Sequence variants of a nanobody against a Eubacteriales metallopeptidase family protein

The starting design was a 115-residue nanobody (VHH) that sat against a metallopeptidase family protein from Eubacteriales, using its CDR3 loop and one face of its framework. All structures and binding effects described here were computed, and would need to be confirmed by experiment.

Target sequence: MVSLARFREITGDMMDELPEAFFRELNNGVIVQEYARPHPRGVADDLYILGEYTRSPNFGRGITLYYGSFVRMMEDADEEQVTRRIREVLRHEFRHHLESLSGERGLEIEDEIFLARYLQSHGRA

Starting binder sequence: QLQLVESGGGLVQAGGSMRLSCAASRNPSIKYFGWHRQAPGKQRELVAKIEDGEANYADSVKGRFTISRDNTKNTVYLQMNSLKVEDTAVYYCAARPPGKKRFYWGQGTQVTVSS

Predicted starting complex, target first:
């Protein structure tokens, strides 16, 4: 597992590689919380939410990553494994964001969905 | 490294006023500052932002809170009037330097509004 500071650095570097358009209307940004977020349907304290996309008319749109959840679920993972998991979670939450925007915006959002799929595919090495 | 330091939080009675300050350690080219807050058990949420001199507010604070910026001191302020118990939270300053997509955050300052 990596430190909270390293986790934030990895996450920030991934965000800086994304097009500015992905952050449109993401008023609350991407937040890394130190605490764990137990899944509400968890029955054995073994299911945690790693990331969450939120949308509220009053509070705007945001993405949260729960570092504590990564610690609880990936305690023995090395940095490469954590990095891959952060990438998967972050791309998943951004996909929710872009799909939410496409429901509101028509054709220009289709190009952004295409780019989101491209990024999800890890298309360039 | 950009550092943000919040000050001015504390205990206040409902109906009262409080002013928060956030000093940035450097970089007068920062165009975006925001104030966010996080109540216990809730997600951190945008309260007010100022970007290129334009202020915007969450609906829950419009008319009561004012964000302002002193460019000569690289400092942003949040004036909070007519405070309510539901305004109780840790308040965080956020900034986004040019060319960055991540927010840089301060340590937070506790605001407690008692009835």
């Amino acid at each position: 597992m990596v430190s909270l500071a390293r986790f934030r650095e990895i996450t920030g570097d991934m965000m800086d590689e994304l097009p500015e358009a992905f952050f449109r209307e993401l008023n609350n940004g991407v937040i890394v919380q130190e605490y764990a977020r137990p899944h509400p349907r968890g029955v054995a304290d073994d299911l945690y939410i790693l990331g969450e996309y939120t949308r509220s008319p009053n509070f705007g749109r945001g993405i949260t990553l729960y570092y504590g959840s990564f610690v609880r679920m990936m305690e023995d993972a090395d940095e490469e494994q954590v990095t891959r998991r952060i990438r998967e979670v972050l791309r998943h939450e951004f996909r929710h964001h872009l799909e939410s925007l496409s429901g509101e915006r028509g054709l220009e959002i289709e190009d952004e969905i295409f780019l989101a799929r491209y990024l999800q595919s890890h298309g360039r090495a | 490294q950009l550092q943000l330091v919040e000050s001015g939080g504390g205990l206040v009675q409902a109906g009262g006023s409080m002013r928060l300050s956030c000093a940035a350690s450097r970089n007068p080219s920062i165009k975006y500052f925001g104030w966010h807050r996080q109540a216990p058990g809730k997600q951190r949420e945008l309260v007010a932002k100022i970007e290129d001199g334009e202020a915007n507010y969450a609906d829950s604070v419009k008319g009561r809170f004012t964000i302002s910026r002193d460019n000569t001191k690289n400092t942003v302020y949040l004036q909070m009037n007519s405070l309510k118990v539901e305004d109780t939270a840790v308040y965080y300053c956020a900034a986004r330097p040019p060319g960055k997509k991540r927010f840089y955050w301060g340590q937070g300052t506790q605001v407690t509004v008692s009835s």

Residues are numbered sequentially along each chain, without an antibody numbering scheme. The binder's CDR3 laid basic side chains against an acidic, largely helical stretch of the target: R96 formed a salt bridge with target E20, K100 with target D16, and R102 with target D13 and D16. Binder K101 lay against target M15, D16, E20 and F23, while binder F103 rested on the target loop at G29. In the framework, Q38 and Q43 supplied hydrogen bonds, H36 and L46 met target N28 and N27, R44 and W105 covered target I31, and E45 touched target F59. Each variant was compared with its parent, the best design at that point.

1. The predicted effect of K to N at position 101 and F to Y at position 103 was stronger binding. The shorter N101 gave up contact with target E20 but stayed against M15 and F23, hydrogen bonding to the target backbone at M15 and L18. Y103 kept its ring on target G29, reached M15 and bonded to the backbone of target L26. Elsewhere, binder K49 gained a hydrogen bond to target N27, and binder R96 lost its salt bridge. The new polar contacts may have outweighed the losses, though neither edit was isolated. Both were carried forward.

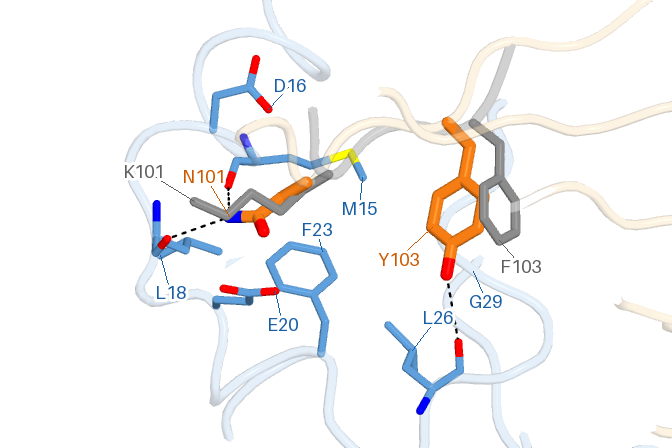
K to N at position 101 and F to Y at position 103, with old side chains in gray, new ones in orange, and target residues including M15, F23, L26 and G29 in blue. Here and below, any dashes link polar atoms that lie close in one sampled model; the text counts only contacts that most of the models share.

2. Against the parent, Y to N at position 32 and N to H at position 101 were predicted to give a poorer binder. H101 still touched target M15 and F23 and gained a hydrogen bond to E20, but lacked the bonds that asparagine had made to the target backbone. In CDR1, N32 lost the tyrosine's glancing contact with target N27, and in CDR3, R102 lost packing against target M15 and D16. Either edit could have been responsible, and neither was kept.

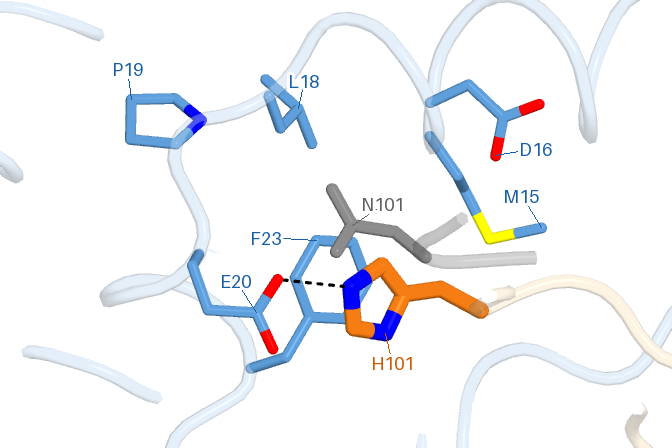
N to H at position 101, beside target M15, L18, E20 and F23.

3. The variant with E to Y at position 51 and N to Y at position 101 was a keeper, predicted to bind the target better. Y101 traded the asparagine's backbone bonds for a hydrogen bond to target E20 and packing against E20 and F23. Tyrosine plausibly suited this spot by offering a ring to the phenylalanine and a hydroxyl to the carboxylate. Position 51 in CDR2 made no lasting contact before or after. The binder also shifted, bringing its Q43 against target Q33 and Y35, so the gain could not be assigned to one contact. This variant became the parent.

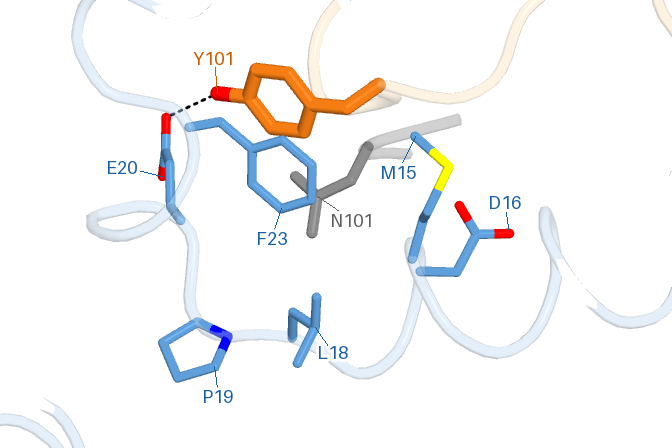
N to Y at position 101, beside target M15, D16, E20 and F23.

4. Once Y to R at position 101 and Y to F at position 103 were in the sequence, predicted affinity was far lower. The binder could not be placed reliably, leaving only the old contacts to interpret. The edits removed the ring that lay against target E20 and F23, along with the hydroxyl of binder Y103, which in the parent bonded to the backbone of target N28. Either loss may have mattered. The parent was retained.

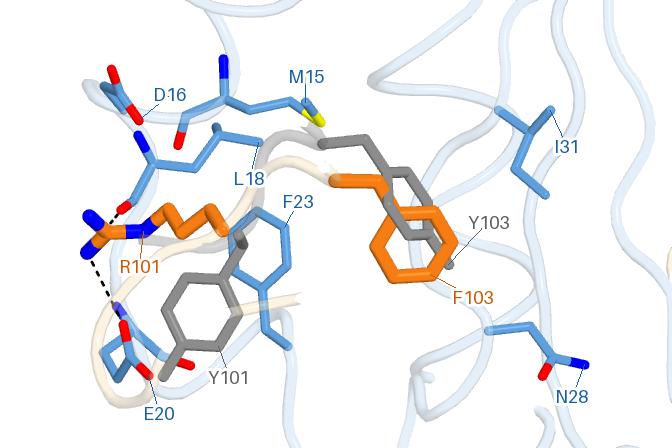
Y to R at position 101 and Y to F at position 103, with target E20, F23, N28 and I31.

5. Carrying Y to V at position 101 and R to T at position 102, the binder was predicted to interact with the target far more weakly than the parent did. No dependable complex emerged. Valine was probably too short to replace the tyrosine at target E20 and F23, and neutral threonine could not reproduce the arginine's salt bridges to target D13 and D16. Both edits were discarded.

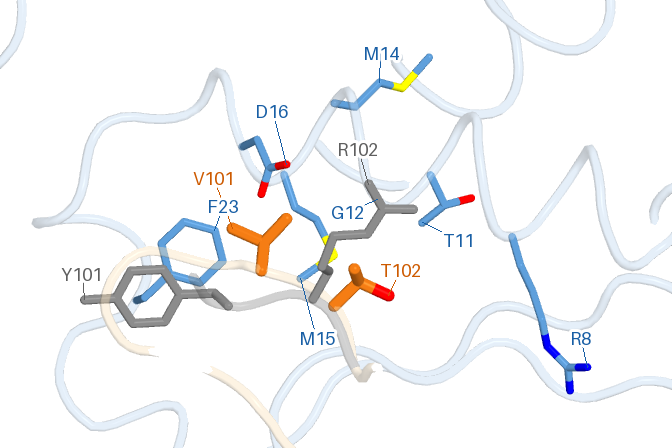
Y to V at position 101 and R to T at position 102, with the variant laid onto the parent's pose near target G12, M15, D16 and F23.

6. The computed effect of N to M at position 56 and R to E at position 102 was much weaker binding. In the parent, binder N56 bonded to the backbone of target N58 and lay against F59, and a methionine side chain cannot donate such a bond. Glutamate at position 102 would face target D13 and D16 with a like charge. Repulsion was a reasonable inference, although the variant's position on the target was uncertain. The parent stood.

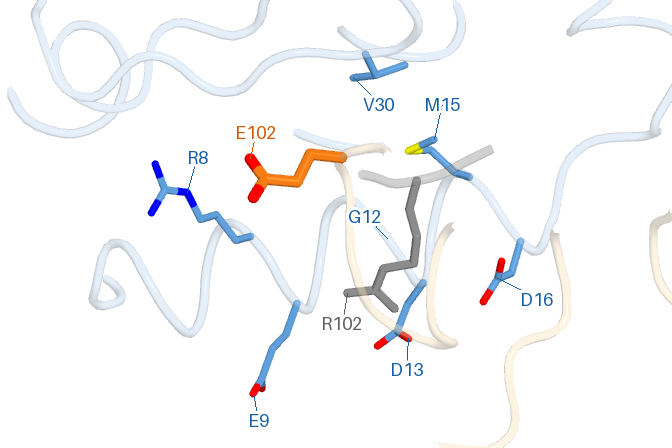
R to E at position 102, near target E9, G12, D13 and D16.

7. Against the parent, Y to F at position 57 and Y to V at position 103 were predicted to leave a far poorer binder. No trustworthy placement was obtained. Binder Y57 had bonded to target N58 through its own backbone, which phenylalanine could in principle still do. Valine at position 103 removed both the bond to target N28 and the ring covering G29 and V30, making it the more plausible cause, though it was not tested alone. Neither edit was kept.

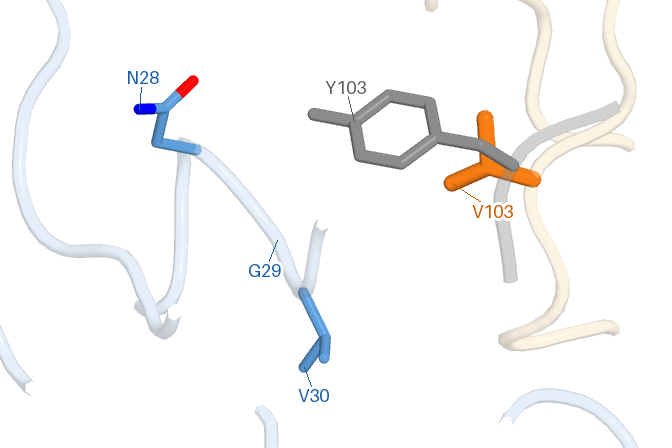
Y to V at position 103, with the variant laid onto the parent's pose beside target N28, G29 and V30.

8. The variant with F to M at position 33 and Y to N at position 101 was dropped, being predicted to bind much worse. N101 recovered its earlier bonds to the target backbone at M15 and L18 but lost the tyrosine's hold on target E20. Binder position 33 had no stable target contact with either side chain, so any effect there was presumably indirect. The contacts did not fully explain so large a decline.

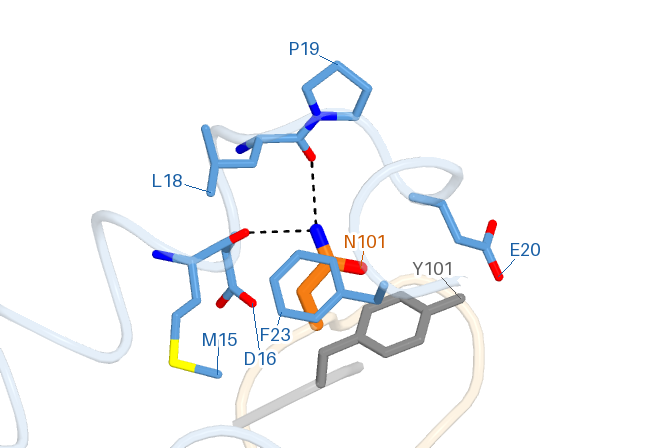
Y to N at position 101, beside target M15, L18, E20 and F23.

9. Once R to W at position 96, P to Y at position 98 and Y to F at position 103 were in the sequence, computed affinity was higher. W96 exchanged the arginine's hydrogen bond to the backbone of target N27 for packing against N28 and G29. F103 lost its bond to target N28 but now covered I31 as well as G29 and V30. Glycine leaves the backbone exposed, which may have let both aromatic side chains lie close to this loop. Binder Y98 made no persistent contact. Elsewhere, binder K49 and Y51 engaged target N27, and binder R102 bonded to the backbone of target E9. All three edits passed into the new parent, their separate contributions unresolved.

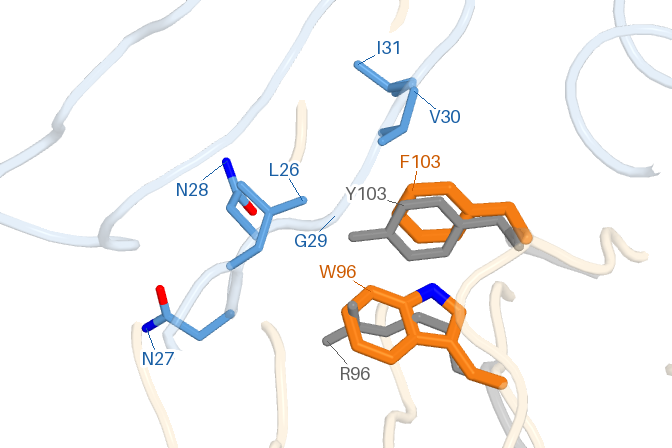
R to W at position 96 and Y to F at position 103, along target residues L26 to I31.

10. Carrying P to V at position 28 and Y to I at position 51, the binder was expected to hold the target far more weakly than the parent did. Its binding geometry could not be established. Isoleucine removed the ring that now rested on target N27. Binder P28 had made no steady contact, but replacing a rigid proline may have altered the shape of CDR1. The edits were set aside.

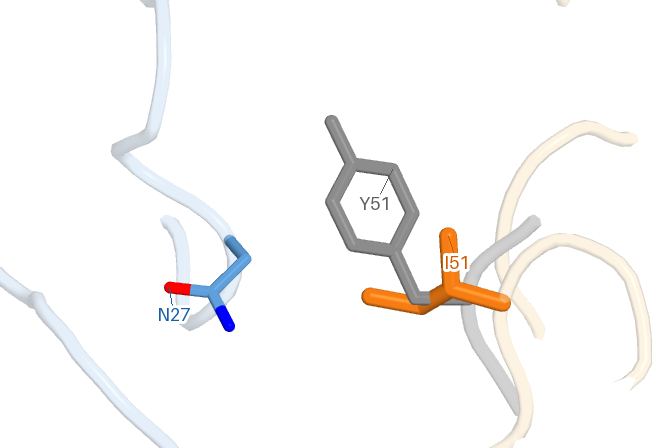
Y to I at position 51, with the variant laid onto the parent's pose beside target N27.

11. The expected effect of S to P at position 29, Y to I at position 51 and Y to R at position 101 was a large loss of binding. The modelled complex was too uncertain to supply new contacts. The edits removed the tyrosines that met target N27 and the E20 and F23 patch, which may have loosened both places at once. Binder S29 had not been a regular contact, although proline could have constrained its loop. The parent was unchanged.

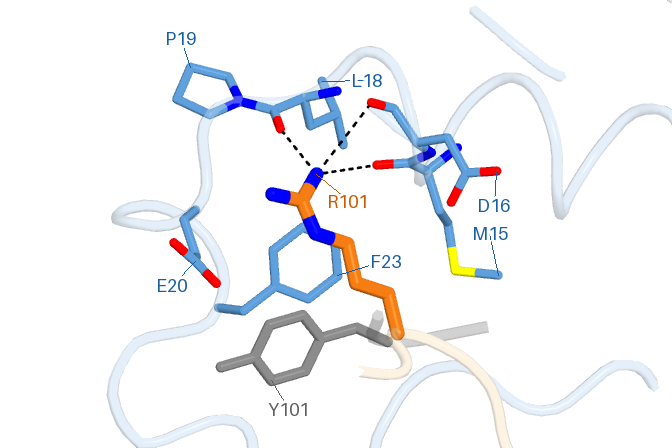
Y to R at position 101, near target M15, D16, E20 and F23.

12. Against the parent, Y to E at position 51 and Y to R at position 101 were predicted to make a much poorer binder. Again there was no reliable placement. The same tyrosines were lost, this time with CDR1 untouched, suggesting that flexible, charged side chains were poor substitutes for one or both rings, even with acidic target E20 near position 101. Neither edit was retained.

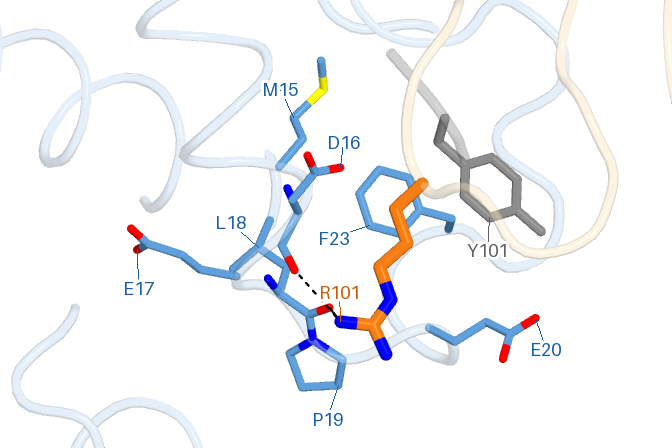
Y to R at position 101, with target D16, E17, E20 and F23.

13. The variant with Y to E at position 32, Y to F at position 51 and Y to N at position 57 was rejected, with far worse predicted binding. Its orientation on the target was unresolved. In the parent, binder Y32 only grazed target N27 and N28, binder Y51 lay against N27, and binder Y57 used its backbone to bond to target N58. Since the ring at position 51 and the backbone at position 57 remained, these contacts offered no clear explanation.

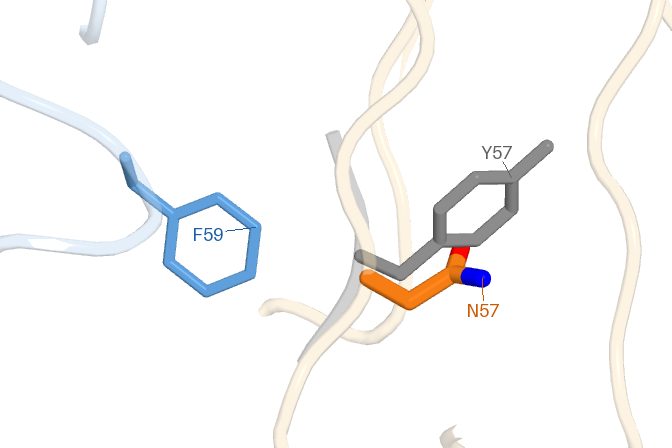
Y to N at position 57, near target F59.

14. Once Y to L at position 51 and R to L at position 102 were in the sequence, expected affinity was much lower. L51 preserved contact with target N27. L102 settled against target M15 and V30, without the arginine's salt bridges to D13 and D16 or its bond to the E9 backbone. Binder Q38 and Q43 also lost contacts along target Q33 to Y35. Hydrophobic packing apparently did not compensate for the lost charge pairing, and the parent was kept.

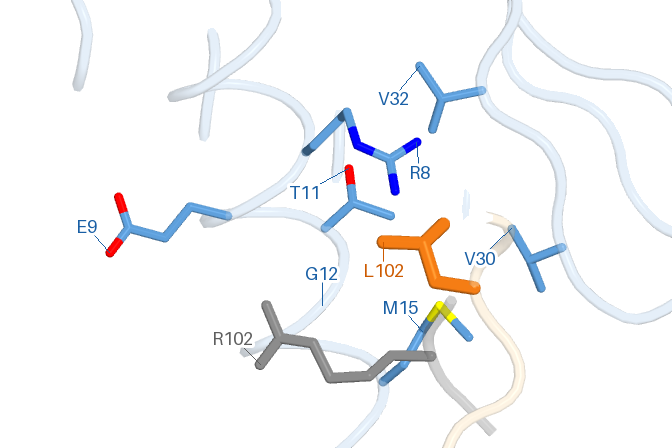
R to L at position 102, among target E9, G12, M15 and V30.

15. Carrying Y to G at position 32 and K to N at position 100, the binder formed a modelled interaction far weaker than the parent's. Position 100 lost its salt bridge to target D16 and instead made a backbone-to-backbone hydrogen bond with target V30, suggesting that CDR3 sat differently. Binder G32 lost the light touch on target N27 and N28, and framework contacts with target Q33 to Y35 were again reduced. The missing charge or a more flexible CDR1 could have contributed. The edits were not carried forward.

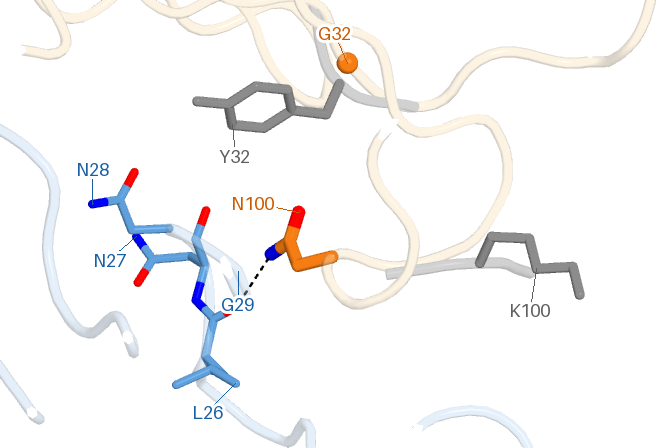
K to N at position 100 and Y to G at position 32, with the parent laid onto the new pose beside target L26 to G29.

16. The predicted effect of Y to W at position 32, Y to L at position 51 and Y to R at position 101 was much weaker binding. W32 gained a hydrogen bond to the backbone of target N27, which L51 only brushed. R101 lay along target M15, D16, E20 and F23 and bonded to the L18 backbone, but made no salt bridge or hydrogen bond with E20. Binder Q38, Q43 and K49 lost hydrogen bonds as well, so the new contacts may have come at the expense of the wider fit. The parent was retained.

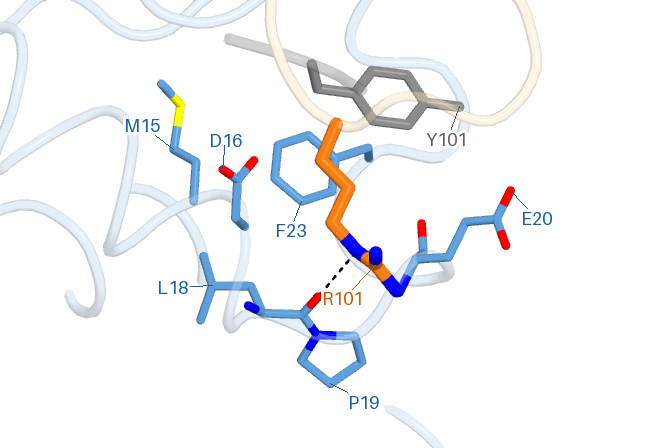
Y to R at position 101, beside target M15, D16, L18, E20 and F23.

Variant 9 ranked best overall, with a confidently modelled interface and far better predicted binding than the start. Its net edits were E to Y at position 51, R to W at position 96, P to Y at position 98 and K to Y at position 101. Position 103 had returned to phenylalanine.

Final binder sequence: QLQLVESGGGLVQAGGSMRLSCAASRNPSIKYFGWHRQAPGKQRELVAKIYDGEANYADSVKGRFTISRDNTKNTVYLQMNSLKVEDTAVYYCAAWPYGKYRFYWGQGTQVTVSS

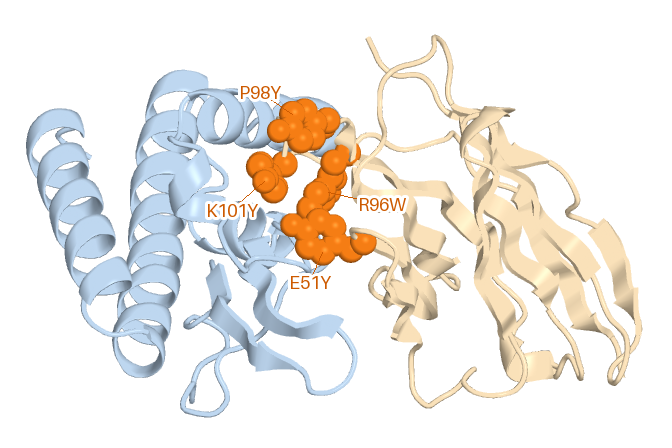
The whole final complex, with the target in pale blue, the binder in pale orange and the side chains that differ from the start as orange spheres.

Because every variant combined edits, preferences at single positions remained inferences. The predictions favored positive charge facing the target's acidic helix, with binder K100 at target D16 and binder R102 at target D13 and D16. Between them, they favored tyrosine at position 101, able to lie against target F23 and hydrogen bond to E20. Along target N27 to I31 they favored aromatic binder side chains: tyrosine at 51, tryptophan at 96, and phenylalanine or tyrosine at 103, supported by W105. The interface was completed by binder Q38, Q43 and R44 at target Q33 to Y35, and by binder L46, K49 and N56 to D59 around target N58 and F59.

The predictions argued against neutral or acidic residues at binder position 102, loss of the charge at 100, and a small aliphatic side chain at 103. Arginine at 101 appeared only in much poorer variants, despite the acidic surface nearby. Every variant that replaced binder Y32 or Y51 also ranked lower, so the predictions favored keeping these tyrosines even though their direct contacts were modest.